Client: I have a target, a DUF952 domain-containing protein from Anaerolineae, and a nanobody to start from.

Target sequence: MNIYHIVTAGTWREALEYGTYNADTLKNEGFIHCCTLTQIAGVKEMWFKGISDLLQLEIDPQLLSSDLKYEDSHQTGELFPHIYGPLNLDAVIKVTVCE

Starting nanobody: QVQLQESGGGLVQAGGSLRLSCAASGRTDSIKTVGWFRQAPGKEREFVAAVLVNLGYTYNADSVKGRFTISRDNAKNTVSLQMNSLKPEDTAVYYCAANDRLRIRAEAFPYWGQGTQVTVSS

What does the site look like?

Consultant: One side is helical, with target Ala9, Trp12, Arg13, Leu16, Glu17, Tyr18 and Leu89. The other includes a strand running from Ile93 to Val97, along with Leu55, while Gly19, Asp53 and Val92 lie in loops. Numbering is sequential along each chain, with no antibody scheme. All the structures, and every verdict on whether a change helps binding, come from computation and not from measurement. The starting nanobody has no reliably predicted placement on the target.

Client: The first trial is L102N/R103G/A108D, in CDR3. What happens?

Consultant: It is a better predicted binder and becomes the current lead. The nanobody now has a defined position. Its Asn102 lies against target Leu89 and hydrogen-bonds to the backbone of Leu89 and Val92, while its own backbone bonds to target Asp90. Gly103 and Asp108 make no lasting contact. The amide looks like an anchor, but the three changes arrive together, so none can take the credit.

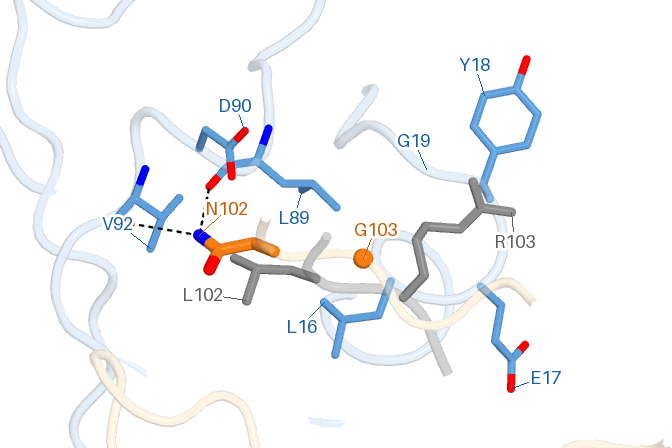
L102N and R103G near target Leu16, Leu89, Asp90 and Val92, with old side chains gray, new ones orange and target residues blue. These views use one predicted model apiece and draw its polar contacts as dashes; the text goes by what most predictions agree on, which may be fewer bonds.

Client: What about Y59F, in CDR2?

Consultant: Predicted affinity rises, and this becomes the current lead. Binder Tyr59 touches target Arg13 and Glu17 and hydrogen-bonds to the latter; Phe59, without the hydroxyl, keeps only Arg13. The nanobody also shifts. Its Leu55 leaves target Val92, Ile93 and Lys94 for Thr96, its Leu52 reaches Leu16, and its Tyr57 reaches Ala9. The gain may come from this reseating more than from the ring itself.

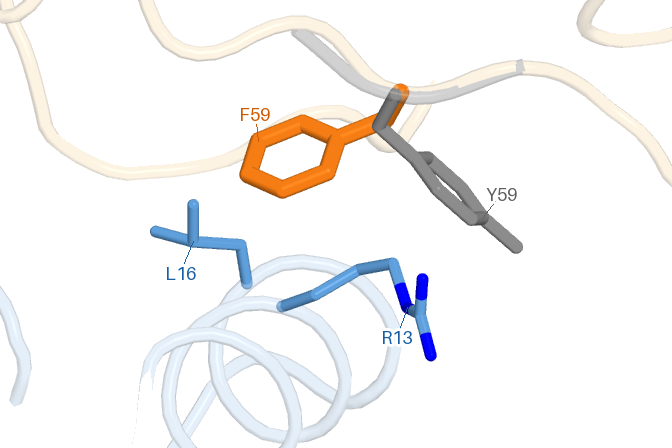
Y59F beside target Arg13 and Leu16, with the old binder laid onto the new pose.

Client: And N102M?

Consultant: The modelled interaction gets much weaker, with no dependable placement left, so Asn102 stays. In the current lead it rests against target Trp12 and bonds to the backbone of Leu89 and Val92. Methionine is longer and has no amide, which suggests that a hydrophobic chain cannot stand in for those hydrogen bonds.

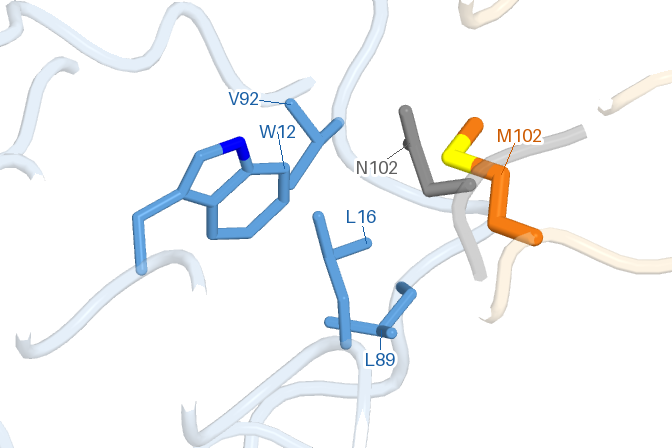
N102M among target Trp12, Leu16, Leu89 and Val92.

Client: How does F59N/N102Y/R105K fare?

Consultant: It is a far poorer predicted binder, has no trustworthy pose, and is dropped. Three binder contacts are disturbed at once: the Phe59 ring on target Arg13, the Asn102 backbone bonds, and Arg105 against target Glu17 and Gly19. Losing Asn102 could be enough, given the previous trial, but the effects cannot be separated.

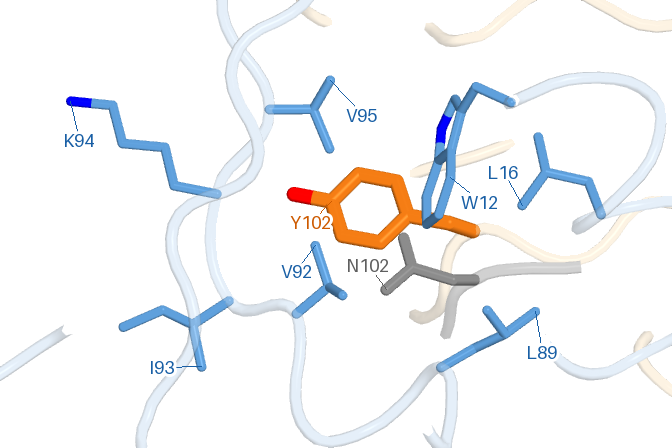
N102Y near target Trp12, Leu89 and Val92, with the variant laid onto the earlier design's pose.

Client: What does L55A do in the nanobody's CDR2?

Consultant: It is predicted to stabilize the complex and joins the current lead. Binder Leu55 lies against target Val95 and Thr96. Alanine keeps both contacts and adds a backbone-to-backbone hydrogen bond with Val95, although binder Leu52 loses its packing against target Leu16. The smaller side chain probably lets the loop approach the strand closely enough for the main chains to pair.

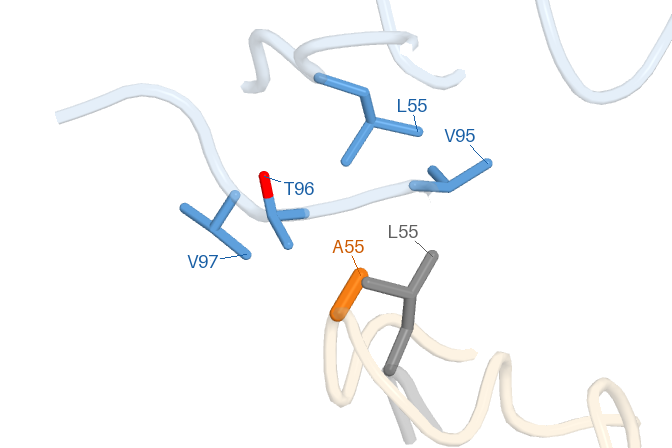
L55A beside target Leu55, Val95, Thr96 and Val97.

Client: Suppose we take F59E.

Consultant: Predicted affinity falls sharply, and the nanobody no longer settles anywhere convincing, so Phe59 stays. Glutamate might seem a natural partner for target Arg13. But arginine also offers a long aliphatic stem and a flat end for a ring to lie against, and that packing appears to matter more here than an opposite charge.

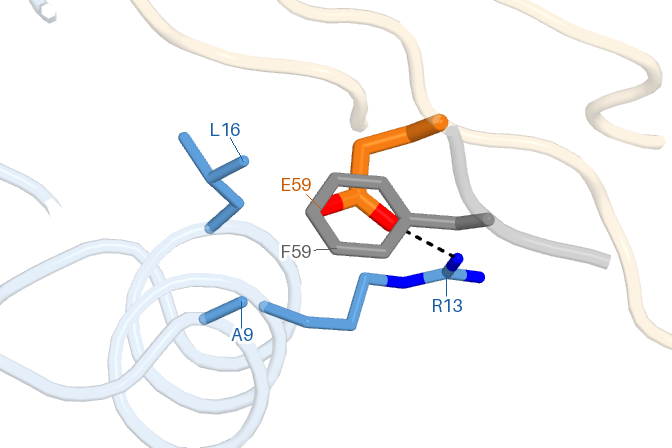
F59E near target Ala9, Arg13 and Leu16.

Client: And G103F, in CDR3?

Consultant: This is predicted to destabilize the complex severely, leaving its arrangement uncertain, so the current lead keeps glycine. Binder Gly103 only grazes target Leu16, yet it sits directly beside Asn102. There may be no room for a ring, or the loop may need a backbone shape that glycine adopts most easily.

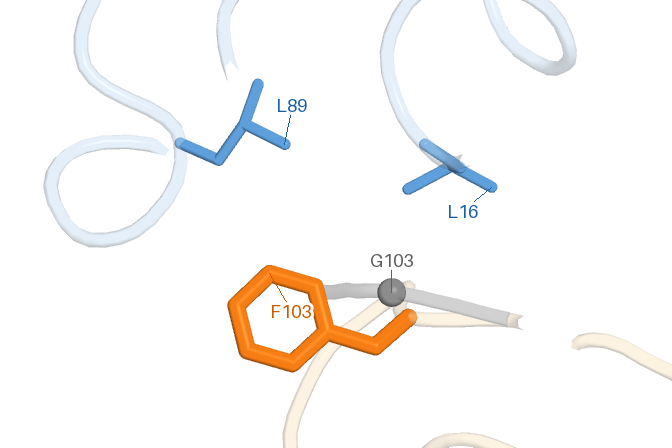
G103F near target Leu16 and Leu89, with the variant laid onto the earlier design's pose.

Client: What comes of K32G/A55I/Y57W?

Consultant: The modelled interaction becomes far weaker, no clear pose emerges, and the set is discarded. In CDR1, glycine removes the Lys32 side chain that bonds to the backbone of target Ile93. Isoleucine returns bulk to the spot where Ala55 meets the strand, and tryptophan enlarges Tyr57, which fits against target Ala9 and Asp53. Any of these could be responsible.

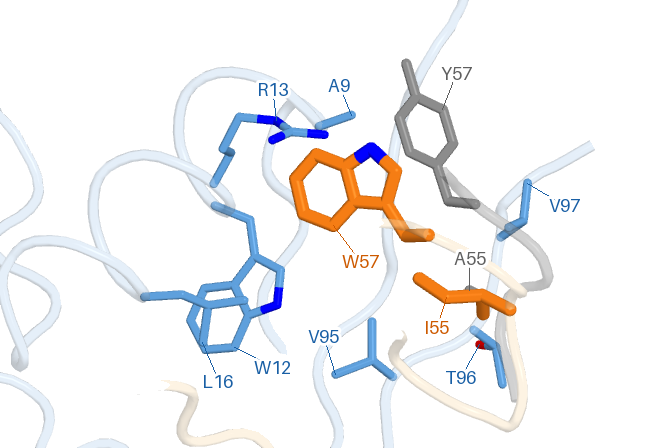
Y57W and A55I near target Ala9, Trp12, Val95 and Thr96.

Client: How about N54E/F59Y/D100I?

Consultant: Predicted affinity is essentially unchanged, so the current lead stands. Binder Asn54 only brushes target Lys94 and Val95, whereas Glu54 lies against Lys94. Tyr59 keeps the Arg13 contact, adds Ala9 and hydrogen-bonds to its backbone. Position 100 makes no persistent contact with either side chain. The contacts do not explain why these additions bring no net gain.

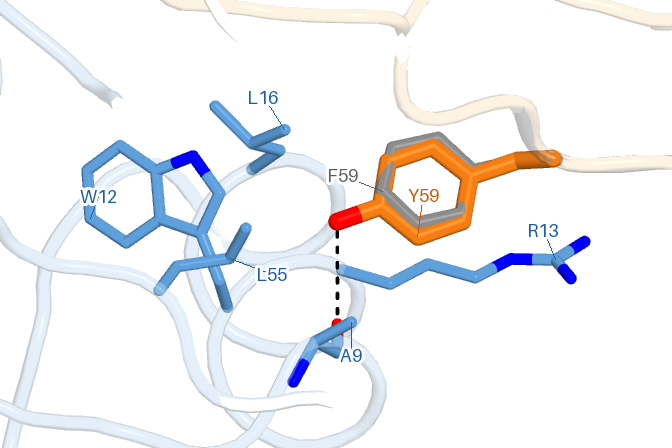
F59Y beside target Ala9, Trp12, Arg13 and Leu16.

Client: What is the outcome for G103L?

Consultant: It is a much poorer predicted binder and is not kept. Leu103 does find target Leu89 and Asp90, and the nanobody moves so that its Phe59 meets Leu16. But binder Asn102 loses both Trp12 and its bond to the Val92 backbone, and Arg105 loses Glu17. Together with phenylalanine, this suggests that bulk at 103 dislodges its neighbors, even when it makes contacts of its own.

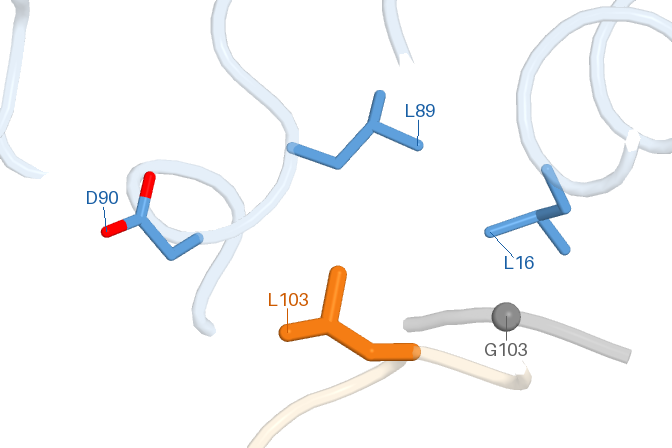
G103L near target Leu16, Leu89 and Asp90.

Client: And N102L/G103R/R105K?

Consultant: Predicted affinity falls steeply, and the current lead is retained. Binder Leu102 touches target Trp12 and Val92 but cannot form the amide's hydrogen bonds. Arg103 reaches Gly19, while Lys105 merely skims Leu16 and Glu17, in place of arginine's firmer contact with Glu17. Binder Phe59 gains Leu16, and Ala55 loses Thr96. The lost bonds are a plausible cause, though not an isolated one.

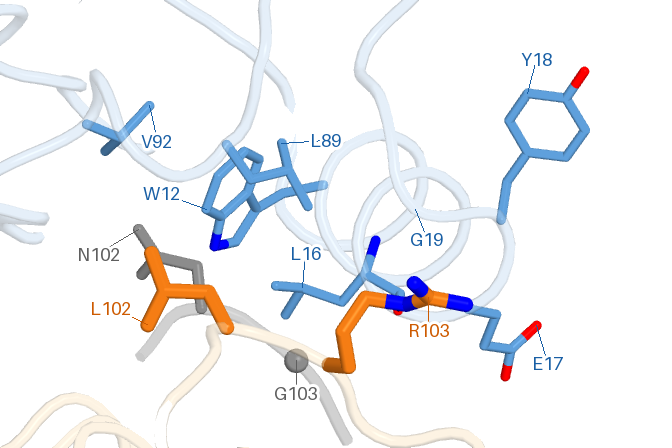
N102L and G103R near target Trp12, Gly19, Leu89 and Val92.

Client: What happens with L52Y/R105G/D108L?

Consultant: The set is predicted to destabilize the complex greatly, gives no credible placement, and is left behind. Glycine removes the Arg105 side chain from target Glu17. Binder Leu52 only lightly touches Trp12, Leu16 and Val95, so tyrosine might crowd that space, and Asp108 is at the fringe of Leu16. Which change matters most is unresolved.

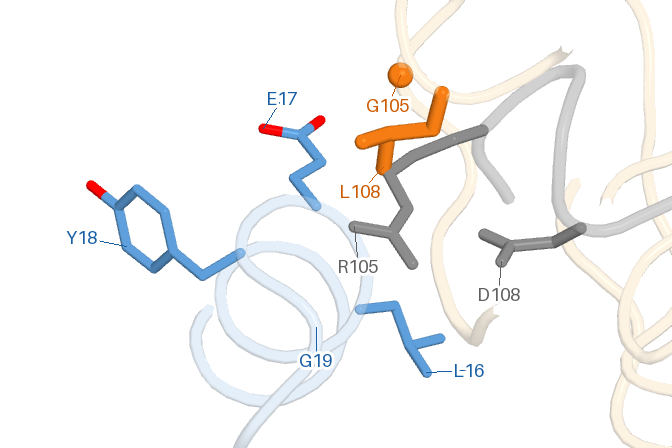
R105G and D108L near target Leu16, Glu17, Tyr18 and Gly19.

Client: How does K32D/G103Y/D108L compare?

Consultant: It is a far poorer predicted binder, with no settled position, so none of it carries forward. Aspartate is short and cannot donate the hydrogen bond that binder Lys32 gives to the backbone of target Ile93. Leucine again replaces the peripheral Asp108. Tyrosine at 103 could account for the result alone, considering how phenylalanine fares there.

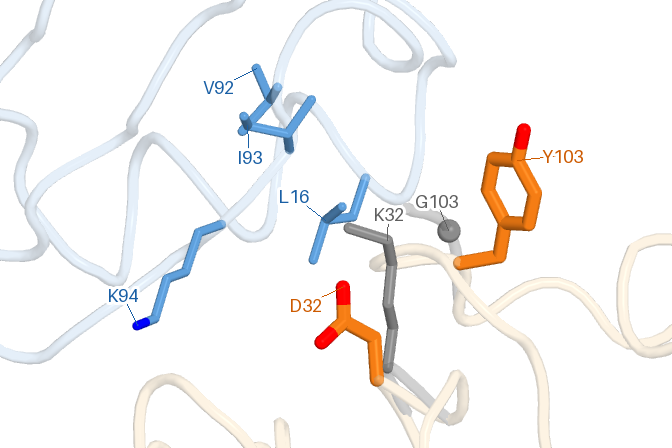
G103Y and K32D near target Leu16, Val92, Ile93 and Lys94, with the variant laid onto the earlier design's pose.

Client: What about F59Y/G103R/P110A?

Consultant: The modelled interaction weakens drastically and the pose becomes uncertain, so the current lead holds. Binder Pro110 has no regular target contact, though it could shape CDR3. Tyr59, the ring facing target Arg13, is tolerated in an earlier combination. That makes arginine in place of Gly103, next to target Leu16, the likeliest culprit, without proving it.

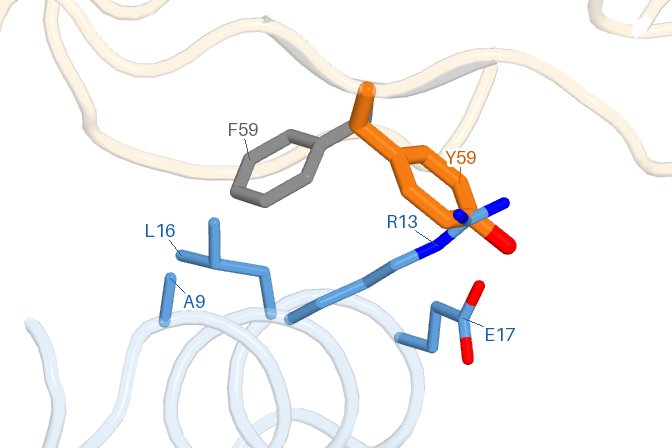
F59Y near target Ala9, Arg13, Leu16 and Glu17, with the variant laid onto the earlier design's pose.

Client: And I104N, in CDR3?

Consultant: Predicted affinity drops a long way, and no reliable complex remains, so Ile104 stays. It lies against target Leu16 and Glu17 on the helix. Asparagine is not much smaller, but it is polar, so this spot probably needs a hydrocarbon surface to cover the leucine.

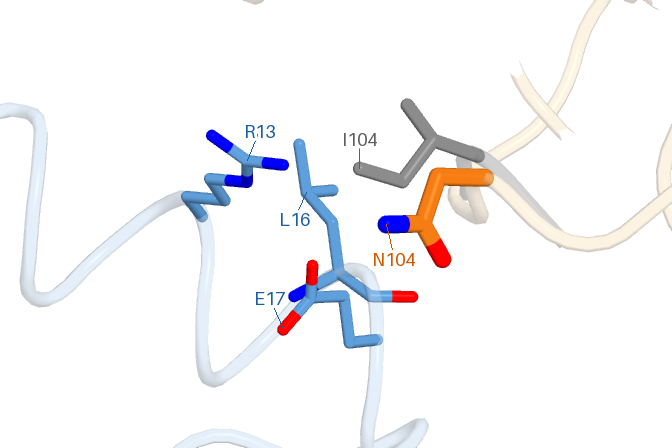
I104N near target Arg13, Leu16 and Glu17, with the variant laid onto the earlier design's pose.

Client: Where does N102L/G103R/A106E land?

Consultant: It is a much poorer predicted binder, lacks a well-defined pose, and is set aside. Binder Ala106 has no sustained contact to lose. The other two changes restore the starting residues, removing the amide that bonds to target Leu89 and Val92 and putting bulk beside it. Both trials that reintroduce this pair fare badly, which points toward it more than toward Glu106.

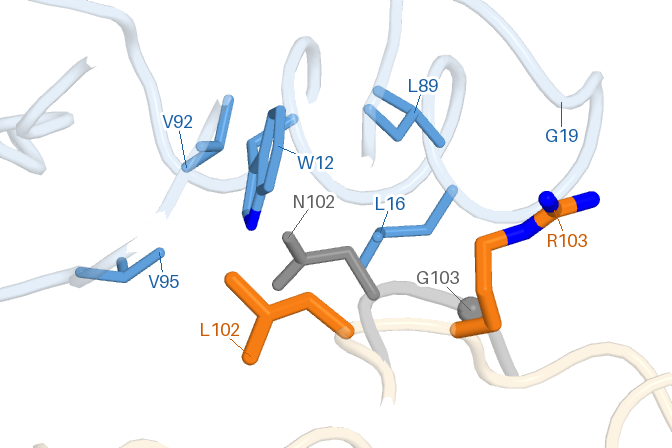
N102L and G103R among target Trp12, Leu16, Leu89 and Val92.

Client: What does T33I/N54E/F59Y give?

Consultant: The modelled interaction gets stronger, and this becomes the current lead. In CDR1, Thr33 has no stable contact, whereas Ile33 reaches target Leu16. Binder Glu54 lies along target Lys94 and forms a salt bridge with it. Tyr59 rests against Ala9 and Arg13 and bonds to the Ala9 backbone, a different partner from the Glu17 it uses before the nanobody shifts.

The same changes at 54 and 59 give no predicted gain alongside D100I. So Ile33 may help by covering Leu16, or Ile100 may have offset a benefit, or both.

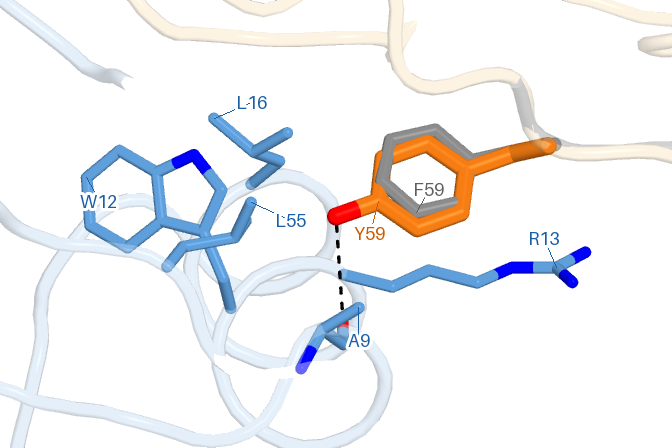
F59Y beside target Ala9, Trp12, Arg13 and Leu16.

Client: And Y59L/N102M/D108F?

Consultant: That is predicted to destabilize the complex substantially, and the current lead stays. Binder Leu59 keeps target Arg13 but loses Ala9 and the hydrogen bond. Met102 touches Trp12, Leu16 and Leu89 without bonding to the backbone. Phe108 reaches Gly19, and Tyr57 gains Trp12 and Val95. Meanwhile binder Lys32 loses its bond to Ile93, Ile33 leaves Leu16, and Glu54 no longer packs against Lys94. The new nonpolar contacts apparently cannot make up for these losses.

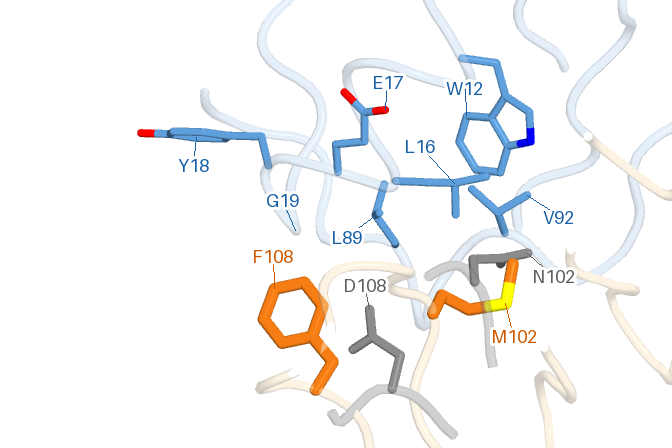
N102M and D108F near target Trp12, Leu16, Gly19 and Leu89.

Client: Which design comes out best overall?

Consultant: The one carrying T33I/N54E/L55A/L102N/R103G/A108D, with position 59 back at its original tyrosine. It is a far better predicted binder than the start, and its interface is modelled with confidence.

Final nanobody: QVQLQESGGGLVQAGGSLRLSCAASGRTDSIKIVGWFRQAPGKEREFVAAVLVEAGYTYNADSVKGRFTISRDNAKNTVSLQMNSLKPEDTAVYYCAANDRNGIRAEDFPYWGQGTQVTVSS

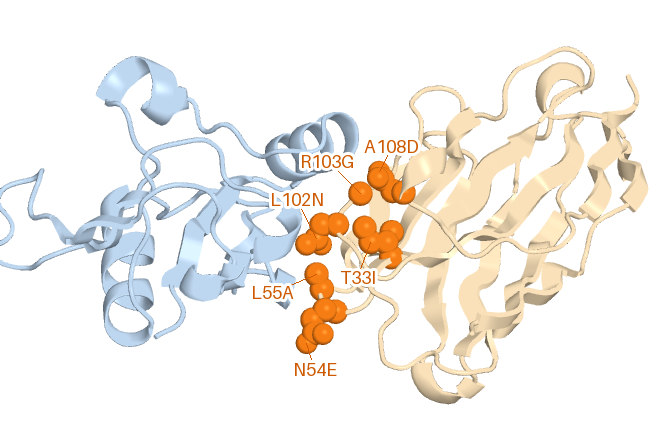
The whole final complex, with the target pale blue, the binder pale orange and the side chains that differ from the start as orange spheres.

Client: So what does this target want from a binder?

Consultant: The predictions favor hydrogen bonds to its exposed backbone, combined with close packing along the helix. In CDR3, that means asparagine at 102, resting on target Trp12 and bonding to Leu89 and Val92, then glycine at 103. Position 104 favors a hydrophobic side chain, with isoleucine covering Leu16 and Glu17 while its backbone bonds to Leu16. In CDR2, they favor a small residue at 55, against target Val95 and Thr96, and an aromatic ring at 59, against Arg13. Single changes support each of these.

Other binder contacts are only tested in combination: Lys32 bonding to the Ile93 backbone, Ile33 on Leu16, Glu54 paired with Lys94, Tyr57 packing against target Ala9 and Leu55 and bonding to Asp53, and Arg105 lying on Glu17 and bonding to the Tyr18 backbone. The backbone of framework Asn60 also bonds to target Arg13, but that position is never varied.

The predictions argue against replacing the amide at 102 with a hydrophobic group, adding bulk at 103, making 104 polar, or trading the ring at 59 for an acid. At this site, they do not reward extra contacts that come at the cost of the backbone hydrogen bonds.